The target is a transcriptional regulator of the TetR/AcrR family, from Pseudomonadota.

Target sequence: MGRSSQVKAQENRAKIVETACRLFRESGVENVSVAQVMAANAMTVGGFYKHFDSKDALVAEAFALAFDQSQQAWEQVYQRADAAAESRCAALVRQYLRNRATSNRCPLVAFAAPVVTGEVNEACAEAYVSGTEKLFETFVSEMTGADGSPPDAEDEDKARVLFAAMVGARLLAQAVGDAPWVKQMEAAVNKAASRPHRG

The starting design is a helical minibinder of 77 residues: MTYAELFQAAYDANNAFEREYGGASGRRGLREQNAARKALKEEIRALQAQFLRDNLHHSHDPDEVMREVQRISDLFM

Folding the sequences together gives this model.
């Protein structure tokens, strides 16, 4: 039994979103046209409007996919931290600051500018806000107290600070490069994440 | 200028860009590609401006003229 035309259309649509997600993360939304996304899939430009009403409709779905991929990747880090008897938050901060692959750029950093400038529509901004909120709330919820005890309010505030610090450090490292002060900043963030105060 | 002519001109300009710069790599290659992309966008904006001058004032459906301009932006910019 062969595949239906609906199944093939859904597969093609998914390929468009996956390609857009990768290219937008690598190059920025403003540097990637729909024509480039379609060409990367060996599809005609005319075929785009069979699946999407606009570039922003594609961008919104690509943003949602990028955040979903990040949520899944972060969950893997948390699970590995458990197996290694490490703090989940410390392991995530360390892995987050270590990741330098352009094709997997963090959507928190990669997609912020077009949301801030209004170059993308409200659905895109909503996808960014919703995805960011999920990553943040999960990260804070994974904080533990000293020696794995239940966290108190100070531990949770520390998680909020670490989230902001690791995102800022990642942004600056990508923009500035490996200058000594950037490396010192990354080391300080990792140190803060790795050694919770005992009291 | 008609919409079909606008589309064809933007499509041709995009293809010329992709032929020359689509495989760019390395810092210098990407810098050249980004400069060429800015030039492509300026060319397409000029085509869109001409299309608007030719069509917007005389159209009985100016919202469609604006949608046509936006489609070109979506596809090629």
């Amino acid at each position: 039994m062969g595949r239906s035309s609906q199944v093939k259309a859904q597969e093609n649509r998914a390929k468009i979103v996956e390609t857009a997600c990768r290219l937008f993360r690598e190059s920025g939304v403003e540097n990637v046209s729909v024509a480039q996304v379609m060409a990367a899939n060996a599809m005609t430009v005319g075929g785009f409007y069979k699946h999407f009403d606009s570039k922003d409709a594609l961008v919104a779905e690509a943003f949602a996919l990028a955040f979903d991929q990040s949520q899944q990747a972060w969950e893997q880090v948390y699970q590995r931290a458990d197996a290694a008897a490490e703090s989940r938050c410390a392991a995530l901060v360390r892995q987050y600051l270590r990741n330098r692959a352009t094709s997997n750029r963090c959507p928190l950093v990669a997609f912020a500018a077009p949301v801030v400038t209004g170059e993308v529509n409200e659905a895109c901004a909503e996808a960014y806000v919703s995805g960011t909120e999920k990553l943040f709330e999960t990260f804070v919820s994974e904080m533990t107290g000293a020696d794995g005890s239940p966290p108190d309010a100070e531990d949770e505030d520390k998680a909020r600070v670490l989230f902001a610090a690791m995102v800022g450090a990642r942004l600056l490292a990508q923009a500035v490069g490996d200058a000594p002060w950037v490396k010192q900043m990354e080391a300080a963030v990792n140190k803060a994440a790795s050694r919770p105060h005992r009291g | 200028m008609t919409y079909a002519e606008l589309f064809q001109a933007a499509y041709d300009a995009n293809n010329a860009f992709e032929r020359e710069y689509g495989g760019a790599s390395g810092r210098r290659g990407l810098r050249e590609q980004n400069a060429a992309r800015k030039a492509l966008k300026e060319e397409i904006r000029a085509l869109q401006a001409q299309f608007l001058r030719d069509n917007l004032h005389h159209s009985h459906d100016p919202d469609e003229v604006m949608r046509e301009v936006q489609r070109i932006s979506d596809l090629f910019m």

The site spans the target's helices and loops from E26 to K55, with a polar loop at E30 to S33 and a hydrophobic patch formed by V34, A35, V45, F48 and Y49. At the start, the binder's second helix meets the loop through R37 and K41, while its third brings R71, D74, L75 and F76 onto and around the patch. All structures and outcomes here come from computation, not experiment. Each variant mutates the baseline, meaning the best binder so far.

## Variant 1: M77Q

M77Q is predicted to diminish binding. The binder's terminal methionine only grazes target E30, S33 and K55, yet with glutamine there the binder cannot be placed reliably. Such light contacts do not explain the loss, and M77 stays.

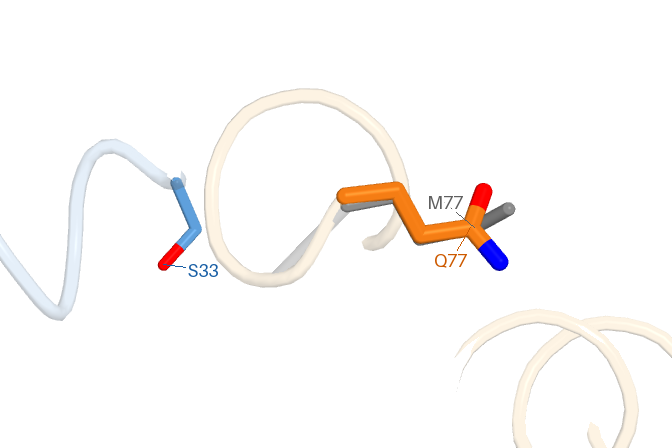
M77Q beside target S33, with the old side chain in gray, the new one in orange and the target's residues in blue. Here and below, any dashes link polar atoms that lie close in one sampled model; the text goes by what most predictions agree on, which may be fewer bonds.

## Variant 2: L75V

With L75V, in the third helix, computed binding goes down. Leucine lies against target V34, V45 and Y49, and its backbone hydrogen-bonds to that of A35. Valine keeps all of this except the V34 packing, which suggests that it is too short to span the patch.

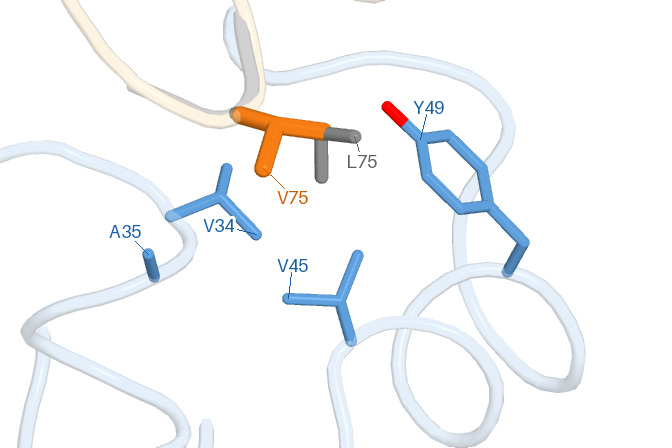
L75V with target V34, A35, V45 and Y49.

## Variant 3: R37Q and L75Q

Together, R37Q and L75Q are predicted to be very harmful. In the baseline, R37 rests on target N31 and hydrogen-bonds to its backbone and to Q36, while binder L75 covers the hydrophobic patch. The variant yields no trustworthy complex. Both contact helices are altered at once, so the blame cannot be divided.

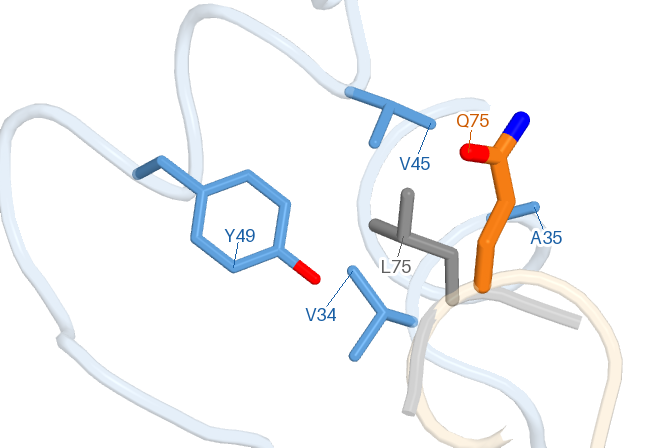
L75Q with target V34, A35, V45 and Y49.

## Variant 4: F76D

Computed binding drops sharply with F76D. The phenylalanine, at the end of the third helix, sits against target A35, and the aspartate variant has no dependable bound arrangement. A likely reason is that a carboxylate pays to shed water beside a methyl group that offers nothing in return.

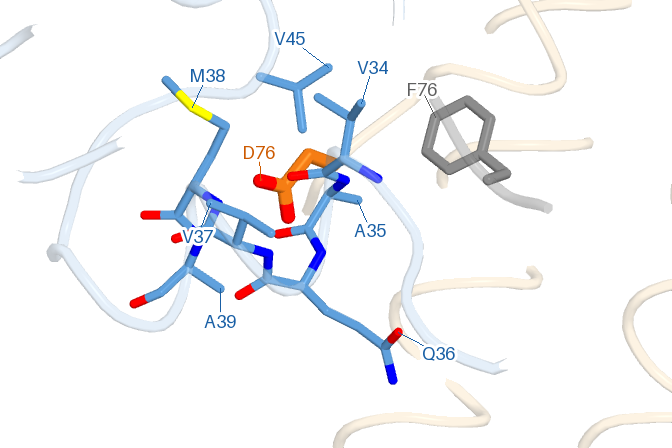
F76D laid onto the baseline's pose, with target V34 to A39 and V45.

## Variant 5: L75T

L75T is predicted to be harmless, leaving binding about level. Threonine retains the backbone bond to target A35 and the packing against V45. Like valine it loses target V34, but it also hydrogen-bonds to Y49, where leucine only packs. Since threonine and valine are nearly the same shape, that bond plausibly makes up the difference. With no gain, the baseline keeps leucine.

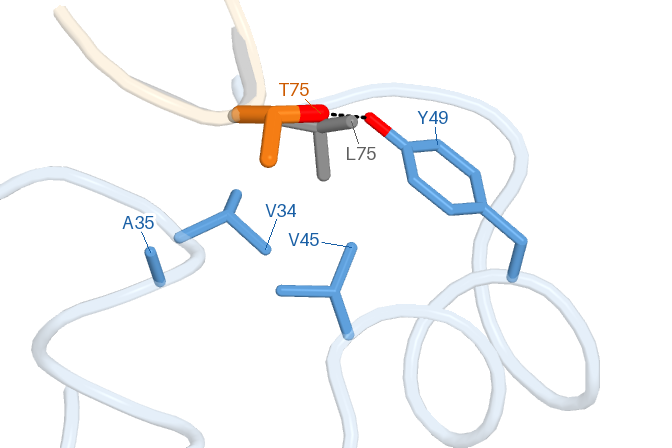
L75T with target V34, A35, V45 and Y49.

## Variant 6: R37D

R37D, in the second helix, is predicted to diminish binding greatly. Arginine reaches target N31 and Q36, whereas with aspartate no convincing complex emerges. The short acid cannot donate the same hydrogen bonds, offers little packing surface, and may be repelled by nearby target E30.

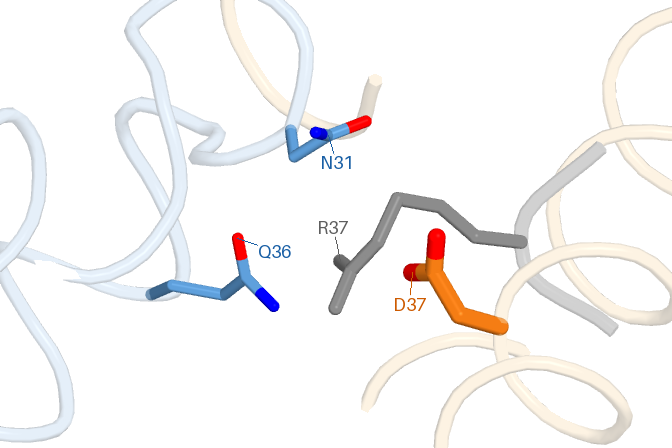
R37D with target N31 and Q36.

## Variant 7: N14H

Computed binding goes up with N14H. This first-helix asparagine only brushes target A35, but histidine hydrogen-bonds to target S33, and binder E18 comes to rest against target Q36. The longer side chain appears to draw the first helix into the interface. N14H joins the baseline.

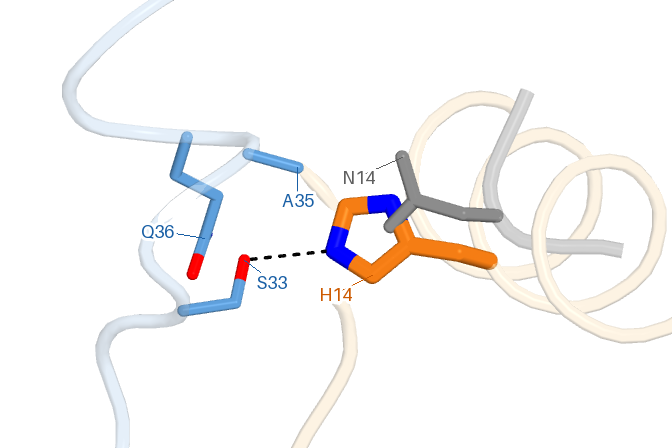
N14H with target S33, A35 and Q36.

## Variant 8: R37F

R37F is predicted to boost binding. Phenylalanine gives up arginine's hydrogen bond to the target N31 backbone, but lies across both N31 and S33. A flat face against this loop seems to be worth more than a positive charge.

The surroundings shift too. Binder N34 now meets target N31, and the backbone bond to target V34 passes from binder D74 to L75. Binder F7 and E18 lose their packing against target V45 and Q36, respectively. R37F is carried forward.

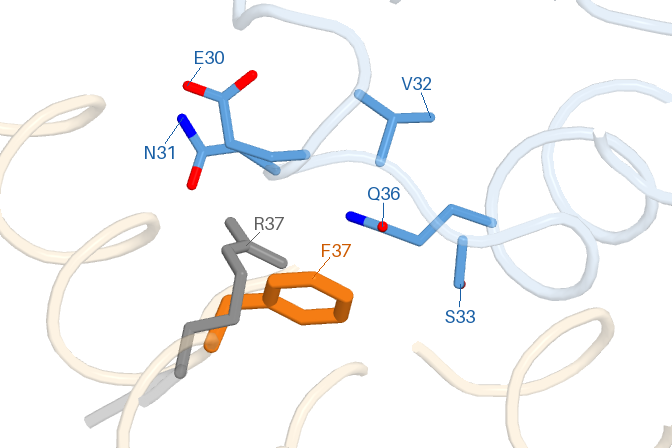
R37F with target E30 to S33 and Q36.

## Variant 9: N34R and R71Q

Pairing N34R with R71Q leaves computed binding essentially unchanged. In the second helix, R34 leans on target N31 just as the asparagine does. In the third, Q71 retains little of arginine's contact with target Y49, while elsewhere binder F17 picks up target Q36. The effects may cancel or may both be small, and neither mutation is kept.

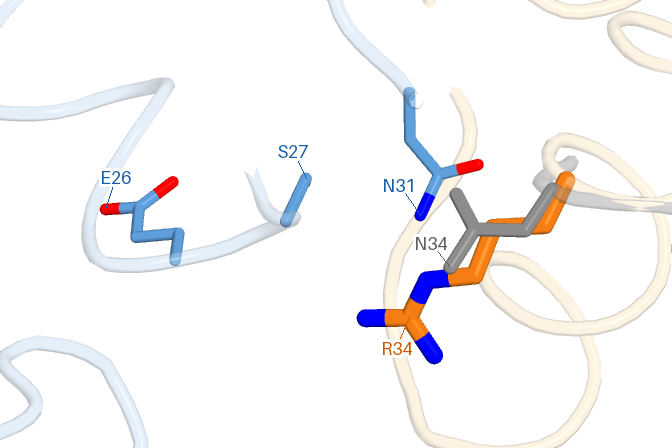
N34R with target E26, S27 and N31.

## Variant 10: F37Y and L75Y

F37Y with L75Y is predicted to be severely harmful. Y37 covers target N31 and S33 as phenylalanine does. Y75 preserves the backbone bonds and the contacts with target V45 and Y49, but no longer packs against V34. Contacts even appear elsewhere, including a hydrogen bond from binder D74 to target Y49. Crowding at the patch or a poorly accommodated hydroxyl could be responsible, but the contacts do not account for so large a loss.

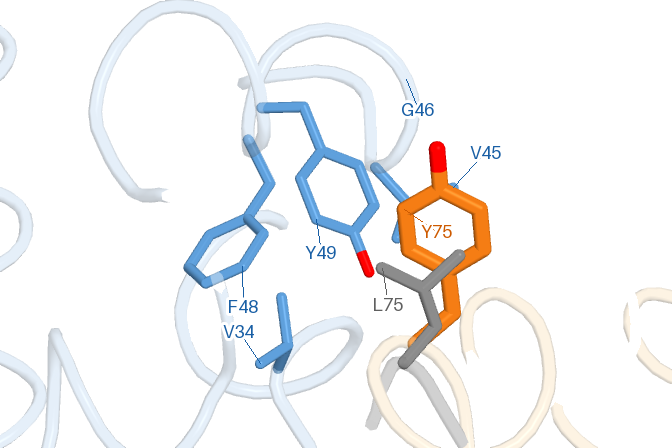
L75Y with target V34, V45, G46, F48 and Y49.

## Variant 11: F7R

F7R, in the first helix, lowers computed binding. Phenylalanine skims target V45, and arginine does little more with V45 and G46, although binder D74 gains a hydrogen bond to target Y49. The contacts offer no clear cause; perhaps a charge is unwelcome at the edge of the hydrophobic patch.

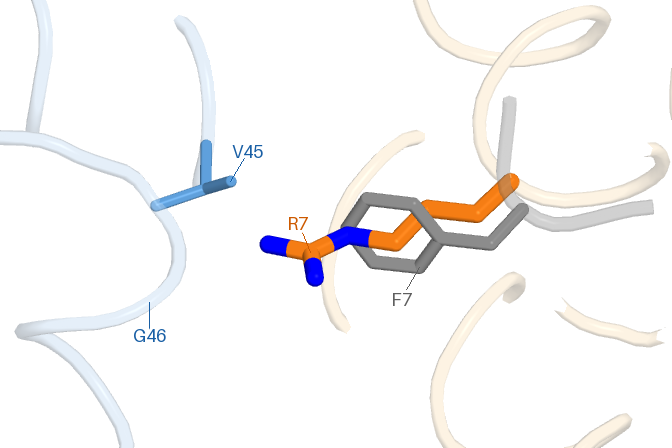
F7R with target V45 and G46.

## Variant 12: D74W and L75F

Computed binding falls steeply when D74W and L75F are combined. In the baseline, D74 sits against target S54 and K55, and binder L75 supplies both packing and backbone bonds. The variant cannot be positioned with any certainty. Two adjacent rings may be too bulky for this close approach, and removing the negative charge beside target K55 could add to the cost.

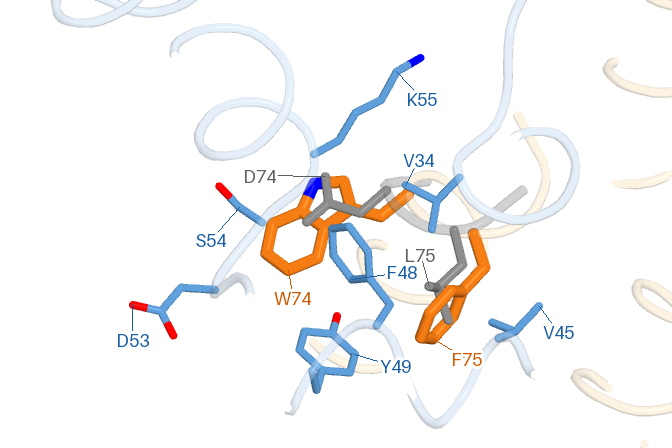
D74W and L75F with target V34, V45, F48, Y49 and D53 to K55.

## Variant 13: L75I

L75I is predicted to be harmful. Isoleucine holds the backbone bonds to target V34 and A35 and the packing against V45 and Y49, but loses the packing against V34. As it is an isomer of leucine, shape seems to matter beyond size. Valine, threonine and isoleucine all branch at the beta carbon and all miss that contact, and only threonine, with its extra hydrogen bond, breaks even.

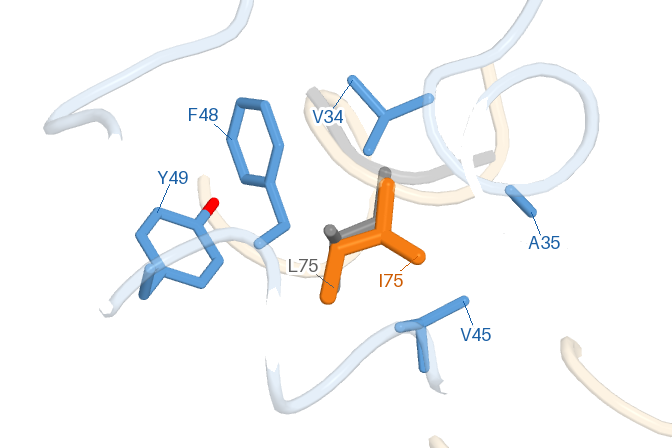
L75I with target V34, A35, V45, F48 and Y49.

## Variant 14: F7W and F37K

The combination of F7W and F37K is predicted to diminish binding. W7, like F7, hardly reaches target V45. K37 trades the ring's packing against target N31 and S33 for a hydrogen bond to Q36, and the backbone bond to target V34 reverts from binder L75 to D74. Uncovering the loop is a plausible cause, though neither mutation is tested alone.

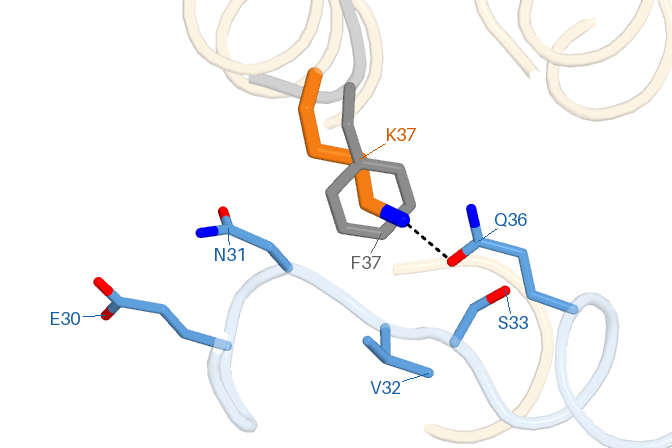
F37K with target E30 to S33 and Q36.

## Variant 15: L30K and N34F

L30K and N34F, both in the second helix, are together predicted to be helpful. Binder L30 packs against target E26, whereas K30 only grazes E26 and S27. Binder F34 keeps the asparagine's contact with target N31 and extends to S27, and binder L75 gains target F48. The ring may broaden the covered surface while the lysine complements the charge of target E26, but their shares cannot be separated. Both enter the baseline.

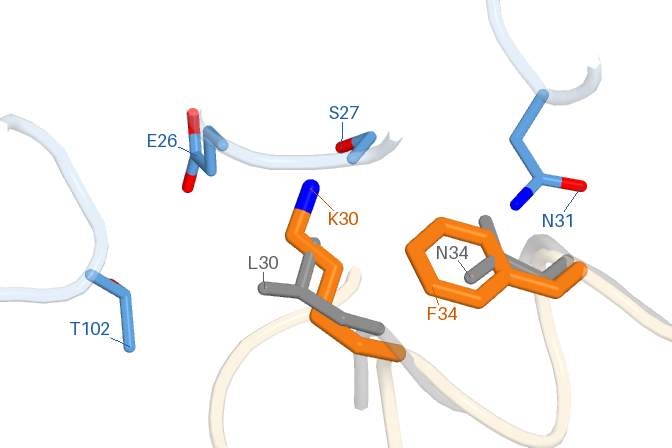
L30K and N34F with target E26, S27, N31 and T102.

## Variant 16: K30E and F76V

With K30E and F76V, computed binding goes down a long way. The baseline has K30 near target E26 and S27, and binder F76 against target A35; the variant gives no reliable placement. Glutamate may repel target E26, and valine may be too small to replace the ring, so either or both could be at fault.

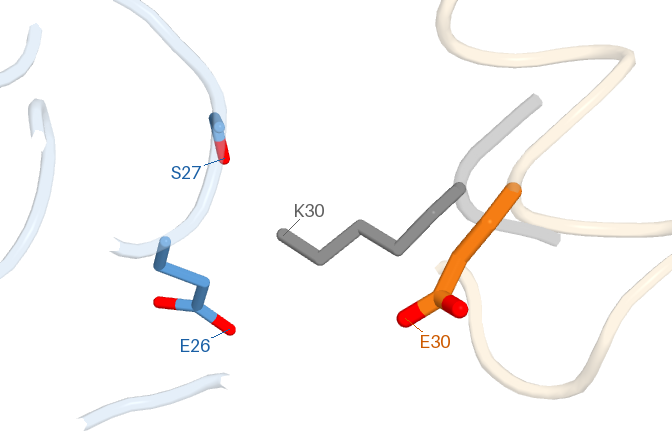
K30E laid onto the baseline's pose, with target E26 and S27.

## The best design

Variant 15 is the best overall, carrying N14H, L30K, N34F and R37F. Its predicted binding is far better than that of the start, and its interface is modelled with confidence.

Final sequence: MTYAELFQAAYDAHNAFEREYGGASGRRGKREQFAAFKALKEEIRALQAQFLRDNLHHSHDPDEVMREVQRISDLFM

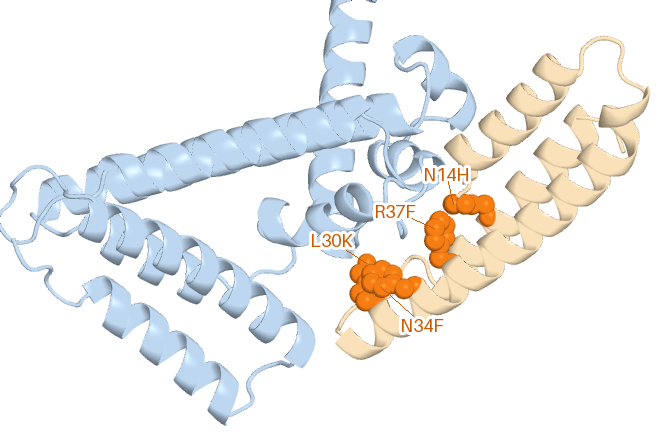
The whole final complex, with the target in pale blue, the binder in pale orange and the side chains that differ from the start as orange spheres.

## What this target wants

At the hydrophobic patch, the predictions favor leucine at binder position 75, bonded to the backbone of target V34 and A35 and packed against V34, F48 and Y49. Threonine is tolerated there, at least in the starting design. Around it, the best binder keeps F76 on target A35, R71 on target Y49, D74 between target Y49, S54 and K55, and its own terminal methionine.

Along the target's polar stretch, they favor phenylalanine at binder position 37 over target N31 and S33, joined by the binder's F34 and K30 as a pair. Hydrogen bonds frame these rings, running from binder H14, E18 and K41 to target S33, Q36 and the E30 backbone, respectively.

The predictions argue against aspartate at binder positions 37 and 76, valine or isoleucine at 75, arginine at 7 and glutamine at 77. Aromatics or glutamine at 75, tryptophan at 74 and an acid at 30 also look unfavorable, although that evidence comes only from paired mutations.